# Mutating a minibinder against a PemK/MazF family toxin

The surface this binder covers includes an exposed strand edge, neighbouring loops and a largely hydrophobic patch near the target's C-terminus. The target is a PemK/MazF family toxin from a type II toxin-antitoxin system of Caulobacteraceae. The 63-residue minibinder starts with its second strand paired to that edge and its helix lying across the patch.

Target sequence: MSAQYRPFDVVAVAFGEGASAKRRPALIVSNPEFEKATGLVWVAMITTPDHARRFGDIPINDQRAAGLPATSVVRASKLATLAVGKIKRRLGSLSETDRAGARVALRAAAGFS

Starting binder: SLADDFEIIFTNEGVSDDELGEGEIVFELNISTVIIRKHPDASEEEAEAVFRALIAELRELLA

A model of the two together, with the target as the first chain:
Amino acid sequence: MSAQYRPFDVVAVAFGEGASAKRRPALIVSNPEFEKATGLVWVAMITTPDHARRFGDIPINDQRAAGLPATSVVRASKLATLAVGKIKRRLGSLSETDRAGARVALRAAAGFS
Amino acid sequence: SLADDFEIIFTNEGVSDDELGEGEIVFELNISTVIIRKHPDASEEEAEAVFRALIAELRELLA
């Protein structure tokens, strides 16, 4: 099966099961070869700036490109491996400028510079 | 490697809110520490291996 998602795609993911399931935005950080081989993706979670700040938070400046209706940040410190079936739709992708910011934040979270 | 420098902490917190499938893992990074939530049936050794793979892949993506 062909891979569906590329790095820096912004997606809506379903977390939890049953009555507590919640749809949350997330940033794809895995390459298509990983998805094709495993049926999984790696994501960085996206949240609102009202939450307590963590290192590695970086604002998303171009909300339209990302497909996000509210002010949002990439939380590079919160990563996940998720089944591709947990992705409910693609919302958009980061602008070139926001990709550069995300790269900086992800490098910091992964412990290299 | 920088992945080898992380202190790894496993937690069952959030099970009622974010029930994970067998291959699904959440990593919360905080300078030199990673908190891992995993499916109860997944082994800690396997979850640690996935974390190391994630860090390696991020270095490739970001190189």

All structures and binding changes here are computed by structure prediction, and none is measured. Every mutation is in the binder, and each mutant is compared with the parent sequence, meaning the best design up to that point.

## D17H+F27Y

Problem: Is predicted binding of the D17H+F27Y mutant better, worse or tied?

Solution: Far worse, and the mutant cannot be placed reliably on the target. In the parent, the binder's loop residue D17 only grazes target S20, while F27, in the second strand, lies against target L79 and shares a backbone hydrogen bond with it. Tyrosine's added hydroxyl may fit poorly there, but the two mutations cannot be separated. The starting design remains the parent.

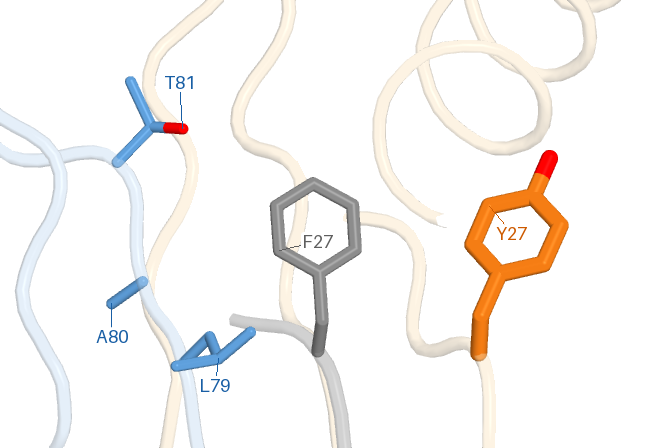
F27Y near target L79, A80 and T81, with the mutant laid onto the parent's pose, the old side chain gray, the new one orange and target residues blue. Here and below, any dashes link polar atoms that lie close in one sampled model; the text goes by what most predictions agree on, which may be fewer bonds.

## E24D

Problem: Is the E24D mutant predicted to bind more strongly or more weakly?

Solution: Neither; the two are about equal. The binder's loop residue E24 rests against target L82 and K86, forms a salt bridge with K86 and hydrogen-bonds to the backbone of A83. The shorter aspartate keeps the salt bridge and the L82 contact, which suggests that charge matters more here than reach. The parent keeps E24.

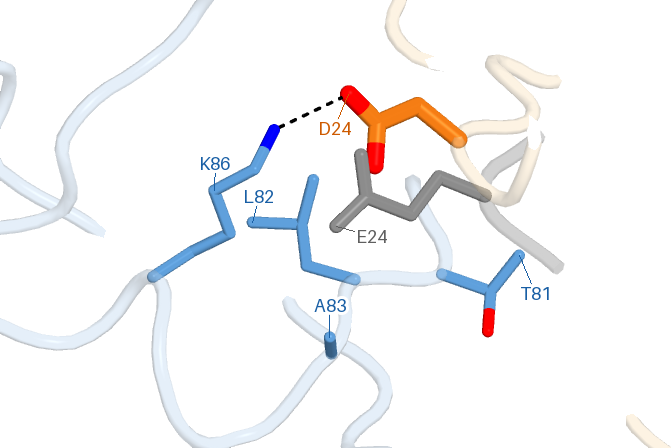
E24D beside target T81, L82, A83 and K86.

## I31R

Problem: In which direction, if any, does I31R move predicted binding?

Solution: Upward: it improves. Binder position 31 lies in the loop after the second strand, and both isoleucine and arginine rest against target F55. Arginine can lay its long chain and flat, charged tip against an aromatic ring, which may suit this spot, although no new contact explains the gain. I31R joins the parent sequence.

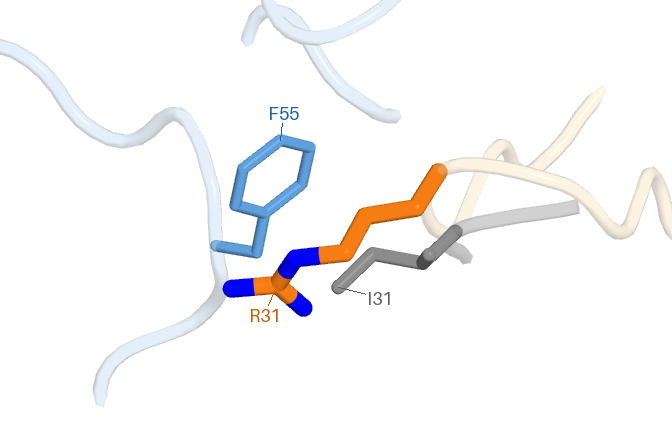
I31R next to target F55.

## L58V

Problem: True or false: with L58V, the binder is predicted to bind less well than the parent sequence.

Solution: True. From the binder's helix, L58 reaches target V29 and F112. Valine is a carbon shorter and only skims target L106 and F112. Binder V26 and E57 gain contacts elsewhere, but these apparently do not make up for a less well filled hydrophobic patch. L58 stays.

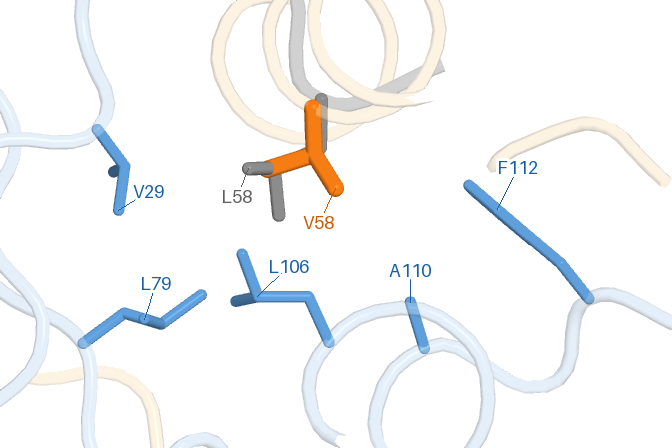
L58V among target V29, L79, L106, A110 and F112.

## L29V+I55V

Problem: Does the L29V+I55V mutant come out better, worse or tied in predicted binding?

Solution: Worse. In the binder's second strand, V29 keeps the leucine's backbone hydrogen bond with target S77 and its contact with A109. In the helix, I55 sits against target A110, whereas V55 merely brushes A110 and F112. Both mutations remove hydrophobic bulk, so looser packing is a plausible cause, though neither is tested alone. Both are dropped.

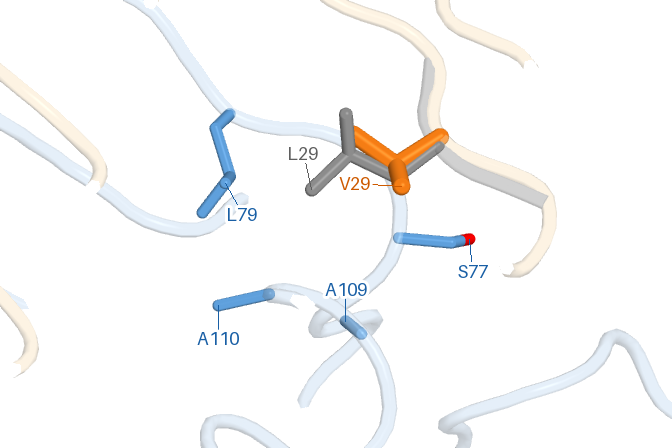
L29V with target S77, L79, A109 and A110.

## E28N+L29T

Problem: Should we expect stronger or weaker binding from E28N+L29T?

Solution: The prediction is much weaker. Binder E28 forms a salt bridge with target R54 and leans on K78, while the neutral N28 hardly reaches S77 and K78. Binder T29 hydrogen-bonds to the backbone of target A109, but loses the leucine's packing there and its backbone pairing with S77. Binder E24 and I25 also shed contacts. Lost charge pairing and a loosened strand could both contribute, and the parent is unchanged.

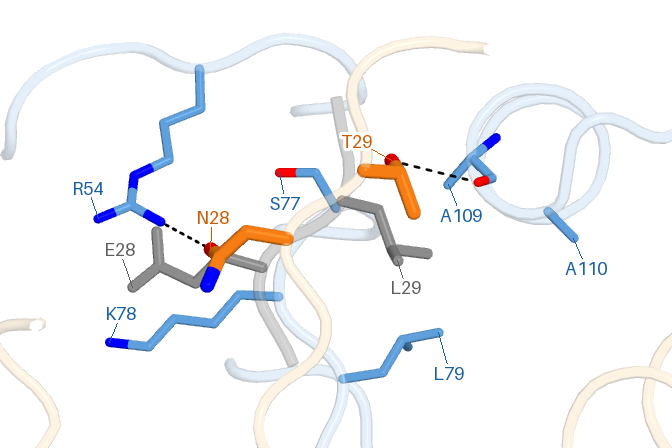
E28N+L29T near target R54, S77, K78, L79, A109 and A110.

## F27W

Problem: Which way, if at all, does predicted binding shift with F27W?

Solution: Sharply downward. Tryptophan keeps the phenylalanine's backbone bond and packing with target L79, spreads onto A80 and T81, and hydrogen-bonds to T81. Binder V26 and L29 gain contacts too, but E24 loses target F15 and G16, and I25 loses its packing against T81. The larger ring may push the neighbouring strand and loop out of place, so extra contacts need not mean a better fit. F27 stays.

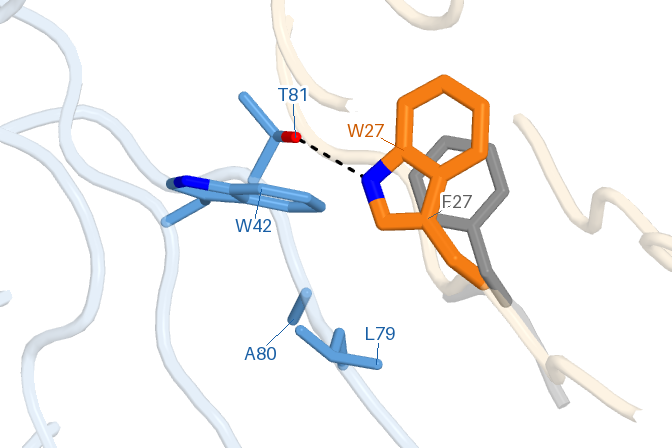
F27W among target W42, L79, A80 and T81.

## L29T+L54M

Problem: True or false: L29T+L54M lowers predicted binding relative to the parent sequence.

Solution: True, and by a wide margin. Binder T29 holds the backbone bond with target S77 but gives up the contact with A109. In the helix, M54 touches target W42 and L79 just as L54 does, while binder L61 slips off target V29. Both mutants carrying L29T fare very badly, hinting that a small polar side chain is unsuitable there, although each has a second mutation. Neither change is kept.

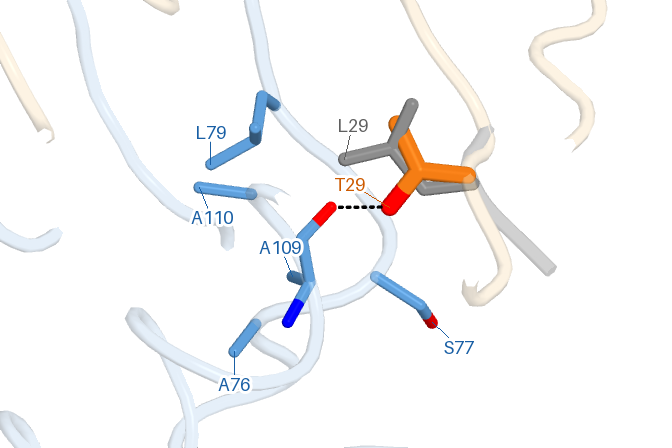
L29T near target A76, S77, L79, A109 and A110.

## F27D+R59P

Problem: Label the predicted binding of F27D+R59P as better, worse or tied.

Solution: Far worse, with no dependable model of the complex. In the parent, binder F27 lies against target L79, and the helix residue R59 against target F112. Aspartate brings a charge to a hydrophobic contact, and proline tends to break a helix. Either could be enough, and both are discarded.

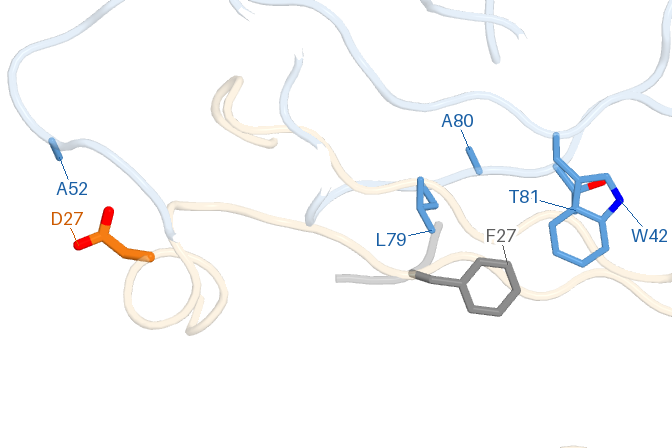
F27D laid onto the parent's pose, with target W42, A52, L79, A80 and T81.

## L20K+L29W

Problem: Does L20K+L29W make predicted binding stronger or weaker?

Solution: Much weaker, and the binder's position becomes uncertain. The parent's loop residue L20 touches target F15, and its L29 pairs with target S77 and contacts A109. Lysine puts a charge at the first site, and tryptophan may be too bulky for the second, but their effects cannot be told apart. The parent keeps both leucines.

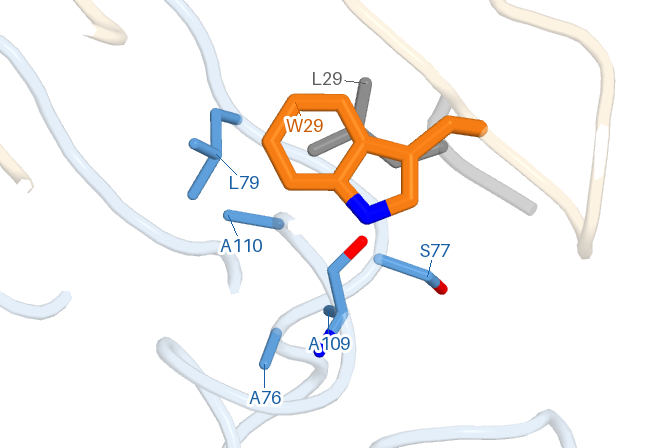
L29W with target A76, S77, L79, A109 and A110.

## R31G

Problem: Give the direction of any change in predicted binding for R31G.

Solution: Steeply downward, and no trustworthy binding position emerges. Glycine removes the side chain that rests against target F55 and makes the binder's loop more flexible. Since isoleucine and arginine both make that contact, a substantial side chain seems to be needed here. R31 stays.

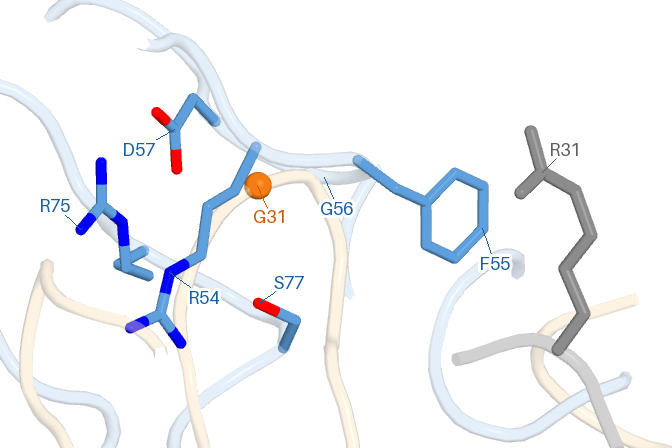
R31G laid onto the parent's pose, near target R54, F55, G56, D57, R75 and S77.

## L2P+V50R

Problem: True or false: the L2P+V50R mutant is expected to bind less well than the parent sequence.

Solution: True, far less well, and the complex is not modelled with any confidence. Near the binder's N-terminus, L2 touches target F112. In the helix, V50 sits just within reach of target W42 and T81, where a long, charged arginine might crowd the interface. This mutant alone cannot show which mutation is responsible, and neither is carried forward.

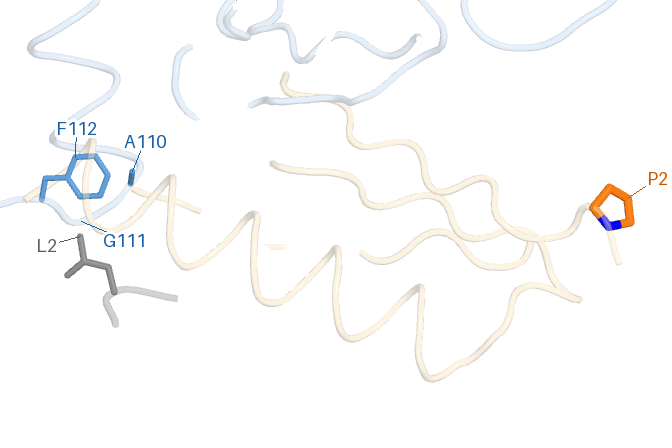
L2P laid onto the parent's pose, beside target A110, G111 and F112.

## E19T+E24A

Problem: Is E19T+E24A better than, worse than or tied with the parent in predicted binding?

Solution: Worse. The binder's loop residue E19 shares a backbone hydrogen bond with target G16, which T19 loses. Alanine at binder position 24 gives up the salt bridge with target K86, a hydrogen bond to G16 and close packing with F15 and L82. Elsewhere the binder's strand gains contacts and its helix loses some. Given the tie for E24D, the missing charge is a reasonable suspect, but E19T may contribute. Both glutamates stay.

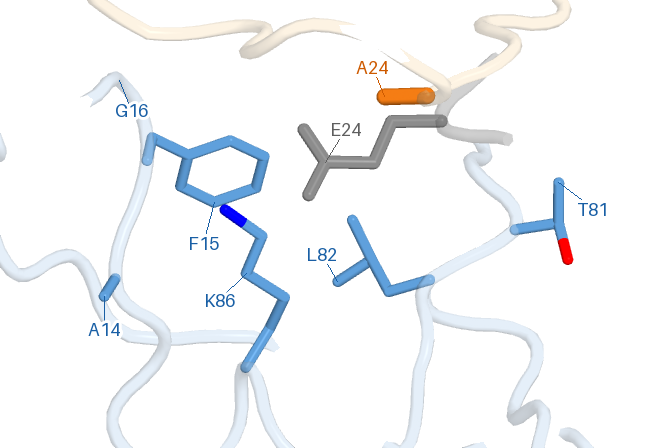
E24A near target A14, F15, G16, T81, L82 and K86.

## S32G+E57N

Problem: Stronger or weaker: what is the prediction for S32G+E57N?

Solution: Stronger. Binder position 32, in a loop, has no lasting contact with the target as either serine or glycine. In the helix, E57 hydrogen-bonds to target N31. Asparagine keeps that bond, adds bonds to the backbone of target V29 and N31, and nestles against S30 and W42. Its amide can both donate and accept hydrogen bonds, which probably suits this stretch of backbone. However, contacts also shift around binder E24, I25 and F27, and G32 could help by reshaping the loop, so the credit belongs to the pair. Both mutations join the parent sequence.

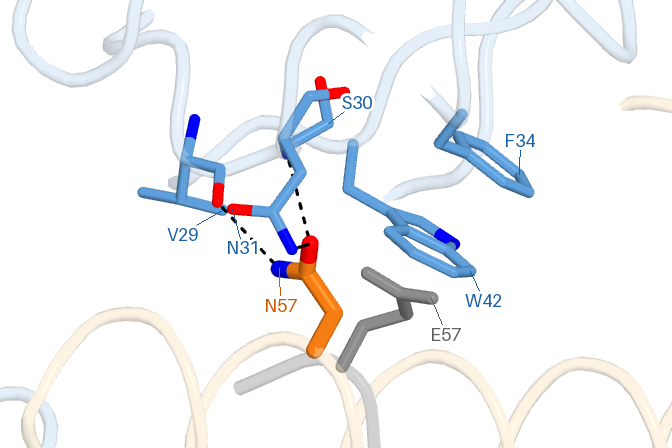
E57N among target V29, S30, N31, F34 and W42.

## E60M

Problem: Does predicted binding move up, down or not at all with E60M?

Solution: There is no clear movement. The binder's helix residue E60 only grazes target N31, and methionine finds no consistent partner. Binder E24 trades a backbone bond with target A83 for one with G16. Position 60 appears to contribute little to the interface, and the parent keeps E60.

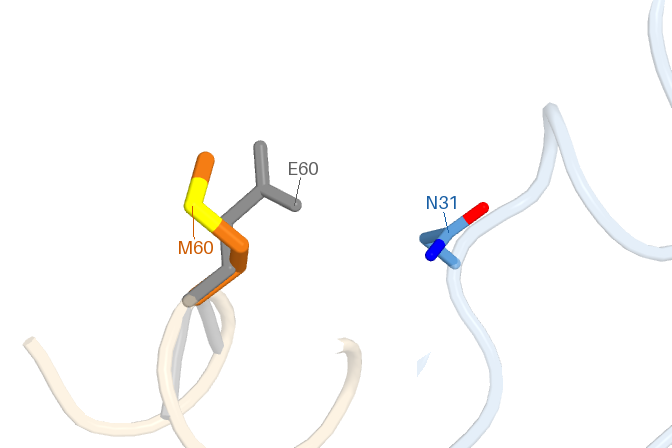
E60M near target N31.

## L2P

Problem: True or false: with L2P alone, predicted binding falls below that of the parent sequence.

Solution: False; it is about the same. In this parent, binder L2 makes only glancing contact with target G111, and proline does likewise with F112. A chain end this loosely engaged can plausibly accept proline. That points to V50R as the likelier cause of the drop with L2P+V50R, although the parent has changed since then. L2P is not kept.

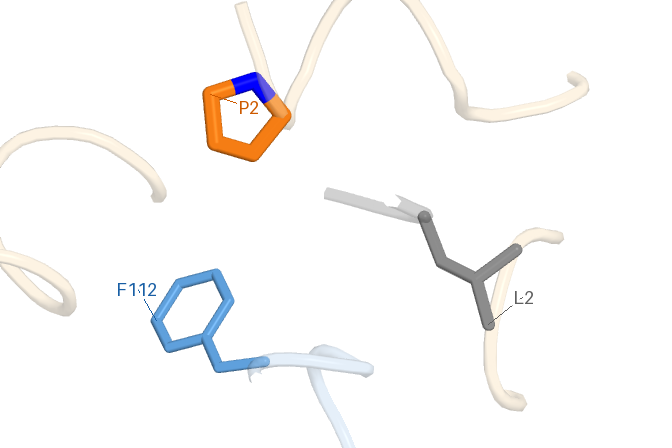
L2P beside target F112, with the parent binder laid onto the mutant's pose.

## The final design

The best design overall is I31R+S32G+E57N. It is predicted to bind better than the starting design, and its interface is modelled with confidence.

Final binder: SLADDFEIIFTNEGVSDDELGEGEIVFELNRGTVIIRKHPDASEEEAEAVFRALIANLRELLA

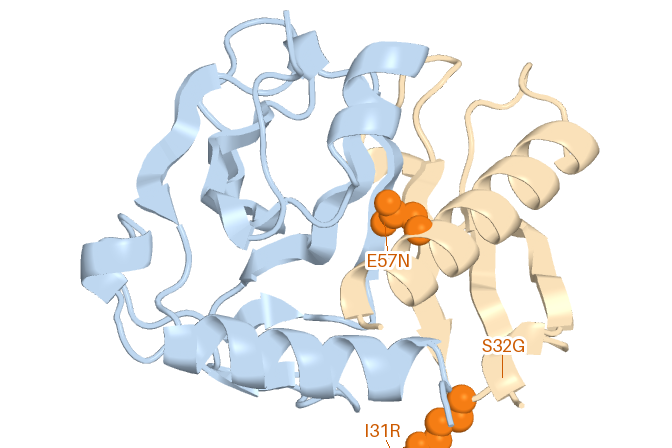
The whole final complex, with the target pale blue, the binder pale orange and the side chains that differ from the start as orange spheres.

## What this target wants from a binder

The predictions favor a strand whose backbone pairs with target T81, L79 and S77 through binder positions 25, 27 and 29. Phenylalanine at 27 and leucine at 29 fare best among the residues tried. Acidic side chains at binder positions 24 and 28 meet target K86 and R54, with either glutamate or aspartate serving at 24. Position 31 needs a side chain to lie against target F55, and arginine is preferred to isoleucine.

Along the binder's helix, the models favor hydrophobic residues at 54, 55 and 58, facing target W42, L79, V29 and F112. Binder L61 and L62 extend that surface, though neither is tested. Asparagine at 57, introduced together with glycine at 32, supplies hydrogen bonds to target V29 and N31. Binder positions 2 and 60 tolerate the single changes tried.

The clearest things to avoid in the binder are tryptophan at 27, glycine at 31 and shortening L58 to valine. Evidence from paired mutations also argues, less firmly, against polar residues at 27, smaller or much larger residues at 29, loss of the acids at 24 and 28, arginine at 50 and proline within the helix.